# A nanobody on the helices of a spore coat protein

The surface this nanobody covers, on a spore coat protein from Bacillales, is built from two helical stretches. Leucines, methionines and an isoleucine lie among polar and charged side chains, many of them acidic.

Target sequence: MNDDKKKLEEVLSHSLEVEEDLMRTYLITADNIHDDAELKNRLENFAEGNAKRTDQLMNELKELKDK

Starting nanobody: EVQLVESGGGVVQPGGSLRLSCAASGFIFSAAYMYWYRQAAGIERELIASIISLGFTKYVKSVKGRFTISRDNSENTMYLQMNSLRAEDTGLYYCATIGPDLGSGRRRVHWGQGTLVTVSS

Folding the sequences together gives this model.
Amino acid sequence: MNDDKKKLEEVLSHSLEVEEDLMRTYLITADNIHDDAELKNRLENFAEGNAKRTDQLMNELKELKDK
Amino acid sequence: EVQLVESGGGVVQPGGSLRLSCAASGFIFSAAYMYWYRQAAGIERELIASIISLGFTKYVKSVKGRFTISRDNSENTMYLQMNSLRAEDTGLYYCATIGPDLGSGRRRVHWGQGTLVTVSS
């Protein structure tokens, strides 16, 4: 078994979990902001970055596992 | 307009099974992240299962091994198979989505109205 591949898979999987969790948390939190349009917009923009990284990490993890 | 409609809730004895459905429309289903949340009386909604694009799934500890989330992109429907139900599983079950809006392409959270699951002897 390749320990380096297993460690990389663990990093990518944990990173995917964190990015997805932040994306969801920021969007739910922003939906509850009614009196601070700037903060609401910043959280929504953060979530777009999280979503892009979630999608990319998912693809990287799938490619790594298929090797 | 995004619509999420849950169904399949009901009353069941401990140890029983239910299958929940979430019929979805108004967004790009295949690109969406889909979730099941539940809410017991007096408690905040809690995430219990997620399924994201490419079929990656995640479960909270209290349901892992008992519940299975799945999706059928051809039917725009997400499912939750609930086995070995316990009294503490009682609550309103909501589906939620984070997917790109048809117009803007920006991701937003949408919630269904919930379906009630009651586990009682």

All structures and binding outcomes here are computed predictions, not measurements. Numbering runs sequentially along each chain, without an antibody scheme. Each round makes its replacements on the baseline, the best design so far.

## CDR2, CDR3 and the centre of the site

Round 1 makes S53→V and K58→Y in CDR2, and the predicted consequence for complex formation is a loss. V53 packs against target M58, which serine only grazed, but Y58 keeps little of the lysine's contact with target E17. Binder R107 also switches its salt bridge from target D55 to E48. Removing a positive charge beside a glutamate may contribute to the loss.

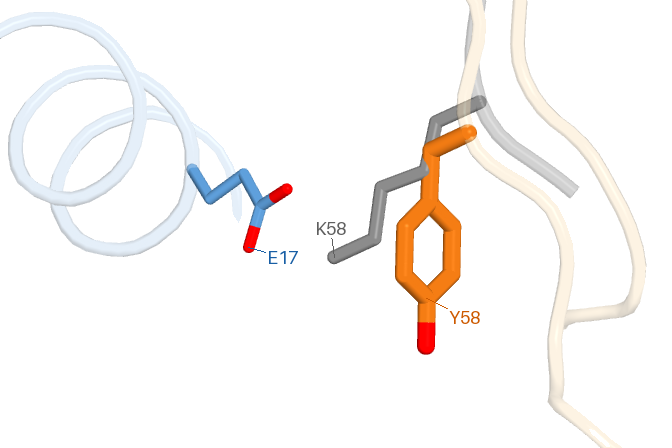
K58→Y beside target E17, with the old side chain gray, the new one orange and the target blue. These views use one predicted model apiece and draw its polar contacts as dashes; the description keeps to bonds found in a majority of the models.

In round 2, I98→V and R107→D in CDR3 are expected to make the binder far inferior to the baseline. The variant has no reliable placement. In the baseline, I98 rests on target M23, R24 and L27, while R107 pairs with target D55. Valine offers less packing surface, and aspartate would bring negative charge toward target E48 and D55, so either could hurt.

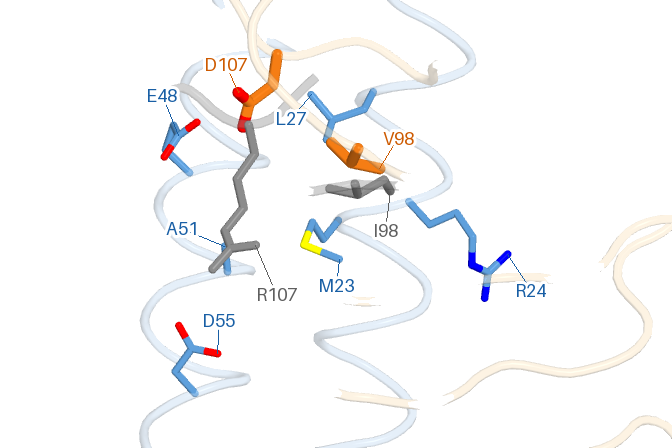
I98→V and R107→D laid onto the earlier pose, with target M23, R24, L27, E48, A51 and D55.

The round 3 variant, Y35→H in CDR1 with F56→W in CDR2, is predicted to bind about as well as the baseline, which stays. Histidine keeps tyrosine's hydrogen bond to target E20 and adds one to R24. Tryptophan loses phenylalanine's hold on target L16, M58 and L61. As the pose shifts, binder Y33 loses contacts and binder Y37 reaches target R24, so gains may offset losses.

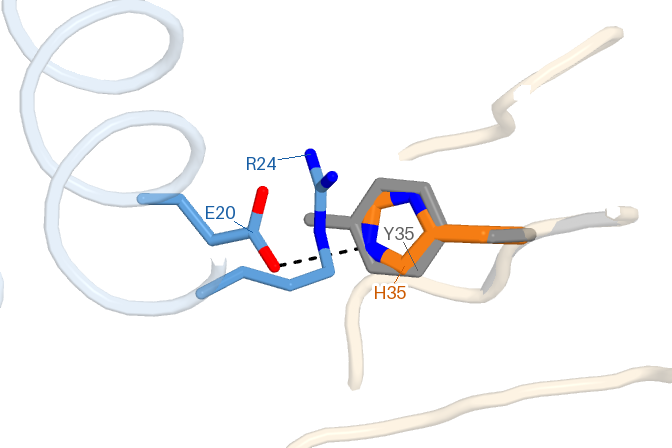
Y35→H near target E20 and R24, with the old binder laid onto the new pose.

According to the prediction, round 4's F56→V and R106→Y lower affinity sharply. No dependable pose emerges, so we can only reason from the baseline. Valine probably cannot span the hydrophobic patch under F56. In CDR3, R106 hydrogen-bonds to target N45 and lies against E48, where tyrosine would offer no countercharge.

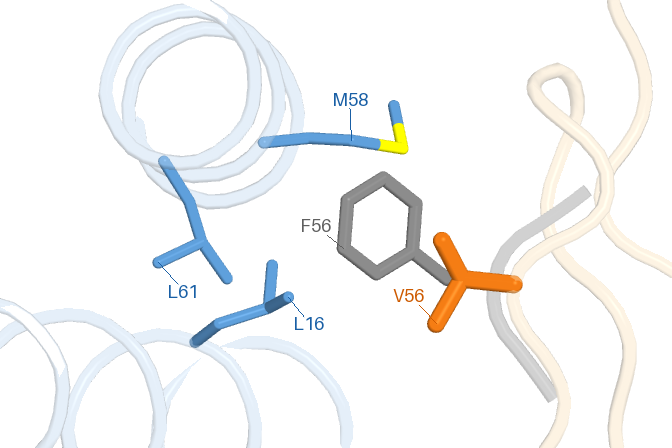
F56→V laid onto the earlier pose, with target L16, M58 and L61.

## Around target M23, R24 and L27

Round 5 evaluates I98→P with R107→S, and this binder is predicted to bind far more weakly than the baseline. Its position on the target is uncertain. Proline would restrict the backbone at the base of CDR3 and alter the packing there, while serine cannot replace the salt bridge to target D55.

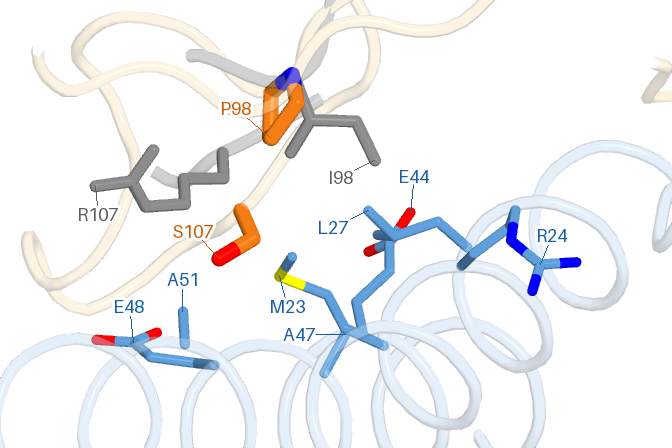
I98→P and R107→S with target residues including M23, R24, L27, E48 and A51.

For round 6, K58→Y and I98→W, the computed consequence is a large loss of binding. The complex has no convincing arrangement. K58→Y still allowed a defined pose in round 1, so suspicion falls on tryptophan, which may be too bulky for the space isoleucine fills against target M23, R24 and L27.

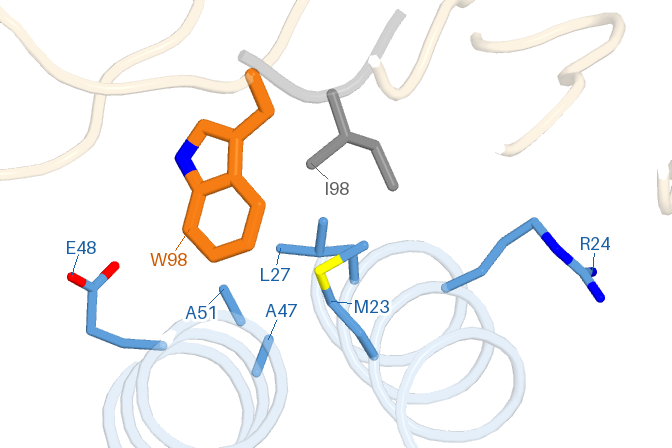
I98→W among target M23, R24, L27, A47, E48 and A51.

In predicted binding, round 7's R106→H and V109→K leave the design far below the baseline. The new contacts cannot be read with confidence. The original V109, in CDR3, covers target L27 and I28, an unpromising place for a charge, and histidine lacks arginine's reach toward target N45.

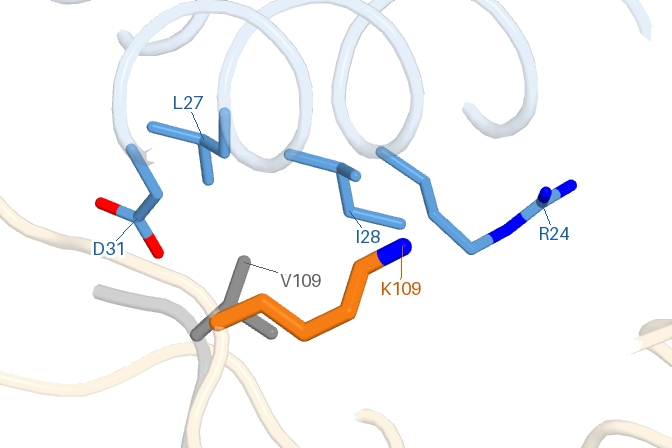
V109→K laid onto the earlier pose, with target R24, L27, I28 and D31.

The round 8 variant, I52→V with V109→R, is modelled as a much worse binder than the baseline. It too finds no settled pose. Shortening I52 in CDR2 would thin its packing on target L16 and M58, and arginine again puts a charge opposite target L27 and I28.

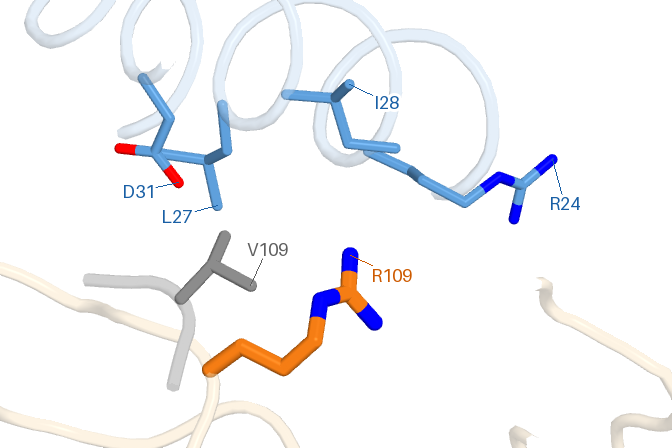
V109→R with target R24, L27, I28 and D31.

Round 9's Y35→G and K58→N are predicted to reduce affinity greatly. There is no trustworthy complex to inspect. Glycine removes the ring that lies on target E20 and R24, along with its hydrogen bond to E20, and asparagine removes the charge beside target E17.

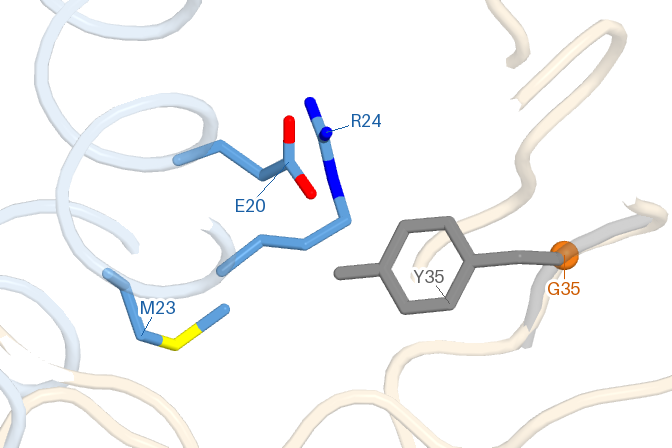
Y35→G laid onto the earlier pose, with target E20, M23 and R24.

## Target A51 and its acidic neighbours

Round 10 evaluates G99→S with R107→Y, and this binder is predicted to bind more strongly than the baseline. Both CDR3 replacements are carried forward. Y107 keeps the backbone hydrogen bond to target E48 and the contact with A51, adds packing on E48, and hydrogen-bonds to D55 in place of the salt bridge. A positive charge thus seems dispensable here. S99, like the glycine, makes no lasting target contact, though it might steady the loop.

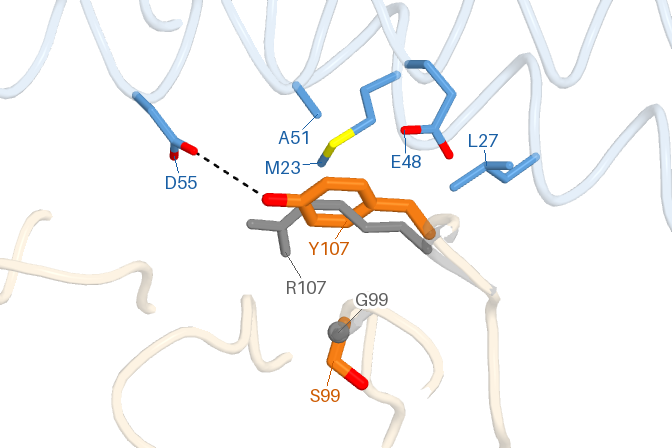
R107→Y and G99→S with target M23, L27, E48, A51 and D55.

Round 11 brings Y33→R in CDR1 and V109→I, for a predicted gain in complex formation and a new baseline. Y33 lay on target M23 and T54 and hydrogen-bonded to D55. Arginine keeps the M23 contact, forms salt bridges with target E20 and D55, and hydrogen-bonds to T54 and the backbone of A51, tying the helical stretches together. I109 still covers target L27 and I28, while binder Y107 loses its hydrogen bonds. The arginine is an attractive explanation, but its share cannot be separated.

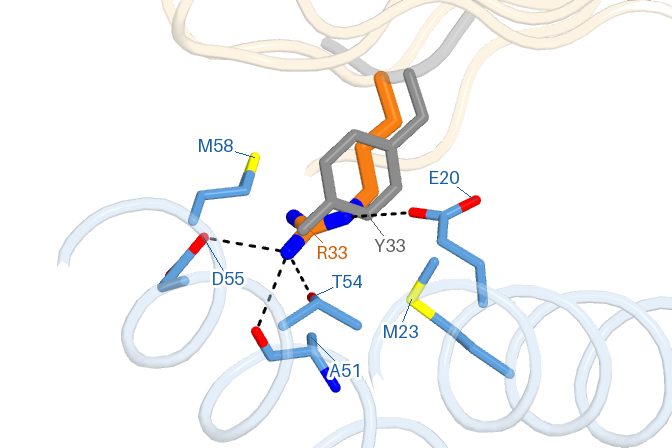
Y33→R among target E20, M23, A51, T54, D55 and M58.

In round 12, R108→N and I109→L are expected to make the binder inferior to the baseline. R108, in CDR3, forms a salt bridge with target E44, whereas asparagine finds no steady partner. Leucine still touches target L27 and I28. The lost charge pair is the visible cost, although leucine's shape could also matter.

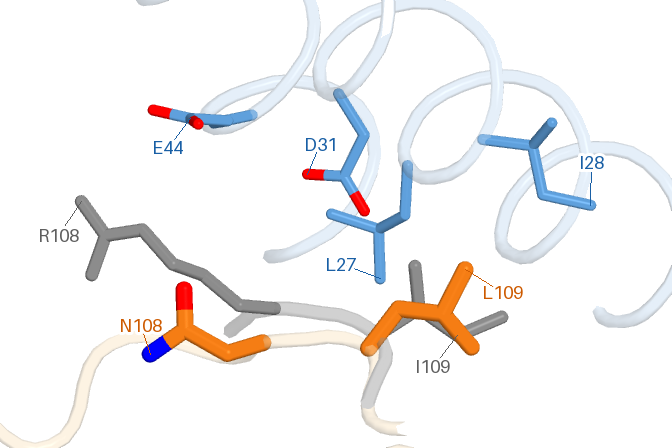
R108→N and I109→L with target L27, I28, D31 and E44.

## CDR1 and CDR2 over the target methionines

The round 13 variant, R33→F with R106→V, is modelled as a worse binder than the baseline. Phenylalanine sits on target M23, A51 and T54 but gives up arginine's salt bridges and hydrogen bonds. V106 loses the hydrogen bonds to target N41 and N45 and merely brushes E44. Polar contacts therefore disappear from both CDR1 and CDR3.

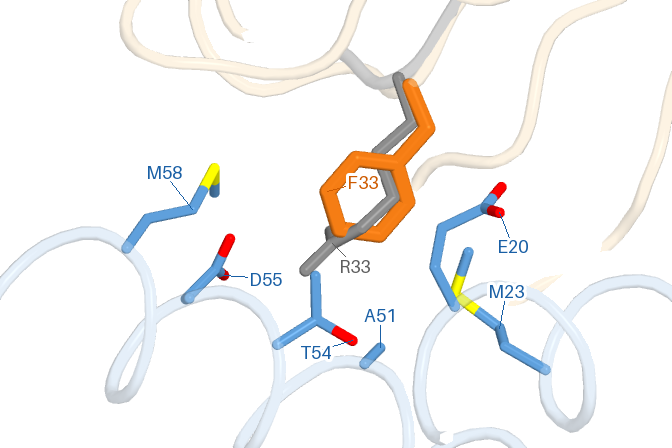
R33→F among target E20, M23, A51, T54, D55 and M58.

By the prediction, round 14's R33→F and I52→L boost affinity, and the pair becomes the baseline. F33 again trades polar contacts for packing, this time reaching target M58 as well. L52 keeps isoleucine's partners, target L16, E20 and M58. Binder L54 gains contact with target K62, and binder R106 forms a salt bridge with target E48. Since round 13 also has F33, the difference lies in adding L52, keeping R106, or both.

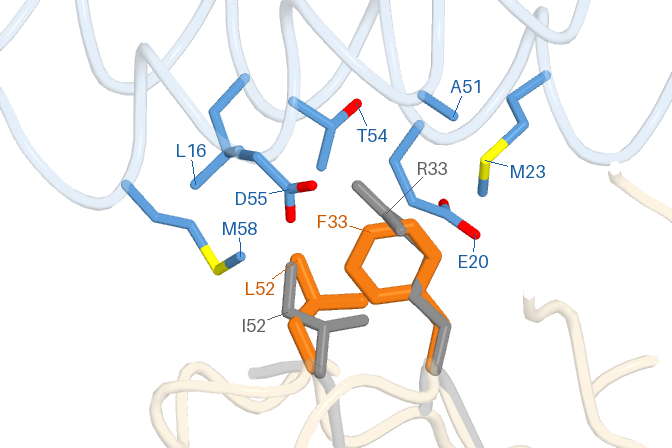
R33→F and I52→L with target L16, E20, M23, A51, T54, D55 and M58.

Round 15 evaluates Y35→L with L52→Y, giving weaker predicted binding than the baseline. L35 keeps target R24 but loses the hydrogen bond to E20. Y52 leaves target L16 and M58 for E17 and D21, hydrogen-bonding to the latter. The pose shifts, and binder F33 comes off target M23, T54 and M58. The new contacts apparently do not repay the lost ones.

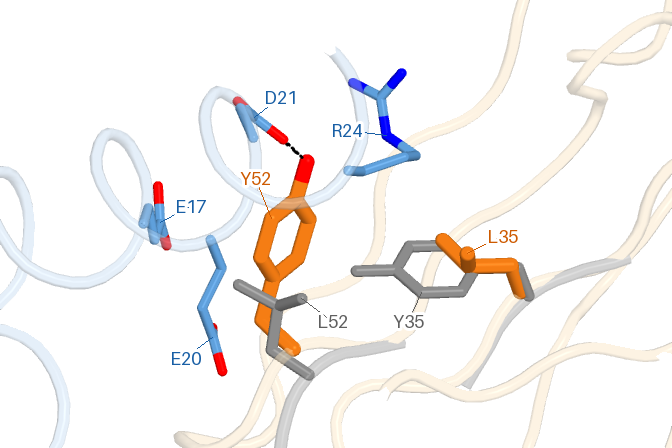
Y35→L and L52→Y near target E17, E20, D21 and R24, with the old binder laid onto the new pose.

Round 16 makes F33→M and R106→G, and the computed consequence for binding is a large loss. In a shifted pose, methionine lies on target E20, away from the ring's former seat. Glycine gives up arginine's bonds to target N41, N45 and E48, and binder Y35 loses target E20. Loosening two separate anchors may be what lets the binder slide.

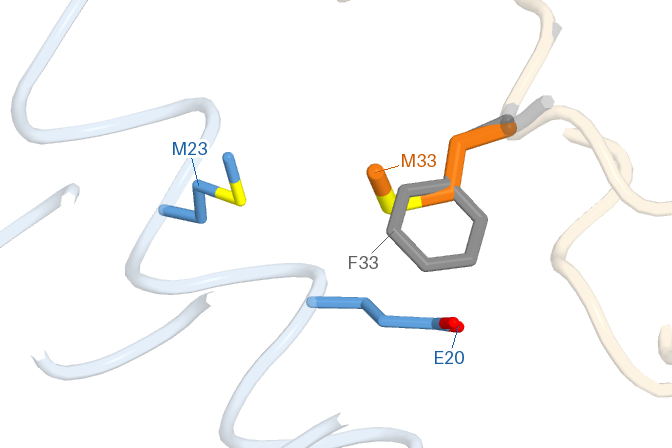
F33→M near target E20 and M23, with the old binder laid onto the new pose.

In round 17, F33→N and S53→G put the binder below the baseline in predicted binding. Asparagine only skims target M23, where the ring covered M23, A51, T54 and M58. Binder position 53 has marginal contact either way, so lost ring packing is the likelier cause, though glycine could also loosen CDR2.

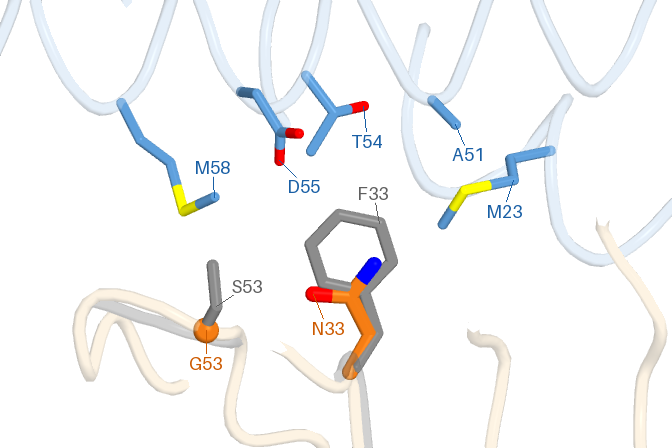
F33→N and S53→G with target M23, A51, T54, D55 and M58.

## The whole interface

The best design is that of round 14, carrying Y33→F, I52→L, G99→S, R107→Y and V109→I relative to the start. It is predicted to bind far better than the start, with a confidently modelled interface.

Final nanobody: EVQLVESGGGVVQPGGSLRLSCAASGFIFSAAFMYWYRQAAGIERELIASILSLGFTKYVKSVKGRFTISRDNSENTMYLQMNSLRAEDTGLYYCATISPDLGSGRYRIHWGQGTLVTVSS

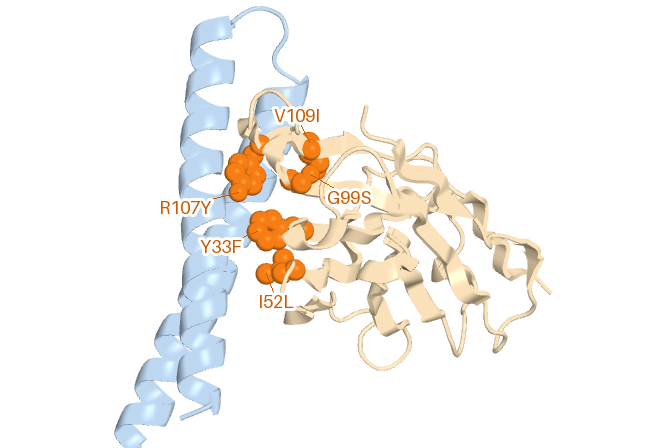
The final complex, target pale blue and binder pale orange, with side chains that differ from the start as orange spheres.

The predictions favor a broad hydrophobic footprint. Binder position 33 suits a large side chain reaching target M23, A51 and T54: phenylalanine in the best design, or arginine pairing with the flanking acids. Binder L52, L54 and F56 gather around target M58 and its neighbours. Medium aliphatic side chains at binder 98 and 109 cover target M23, L27 and I28, helped by framework W111.

Around this they favor polar partners for the target's acids: binder Y35 for E20, K58 for E17, R108 for E44, and R106 for E48 as well as target N41 and N45. Binder Y107 lays its ring over target E48 and A51.

They disfavor positive charge at binder 109, proline or tryptophan at 98, short polar residues at 33 or 107, loss of the rings at 35 and 56, and removal of K58, R106 or R108. Because every replacement comes paired with another, each of these preferences remains an inference.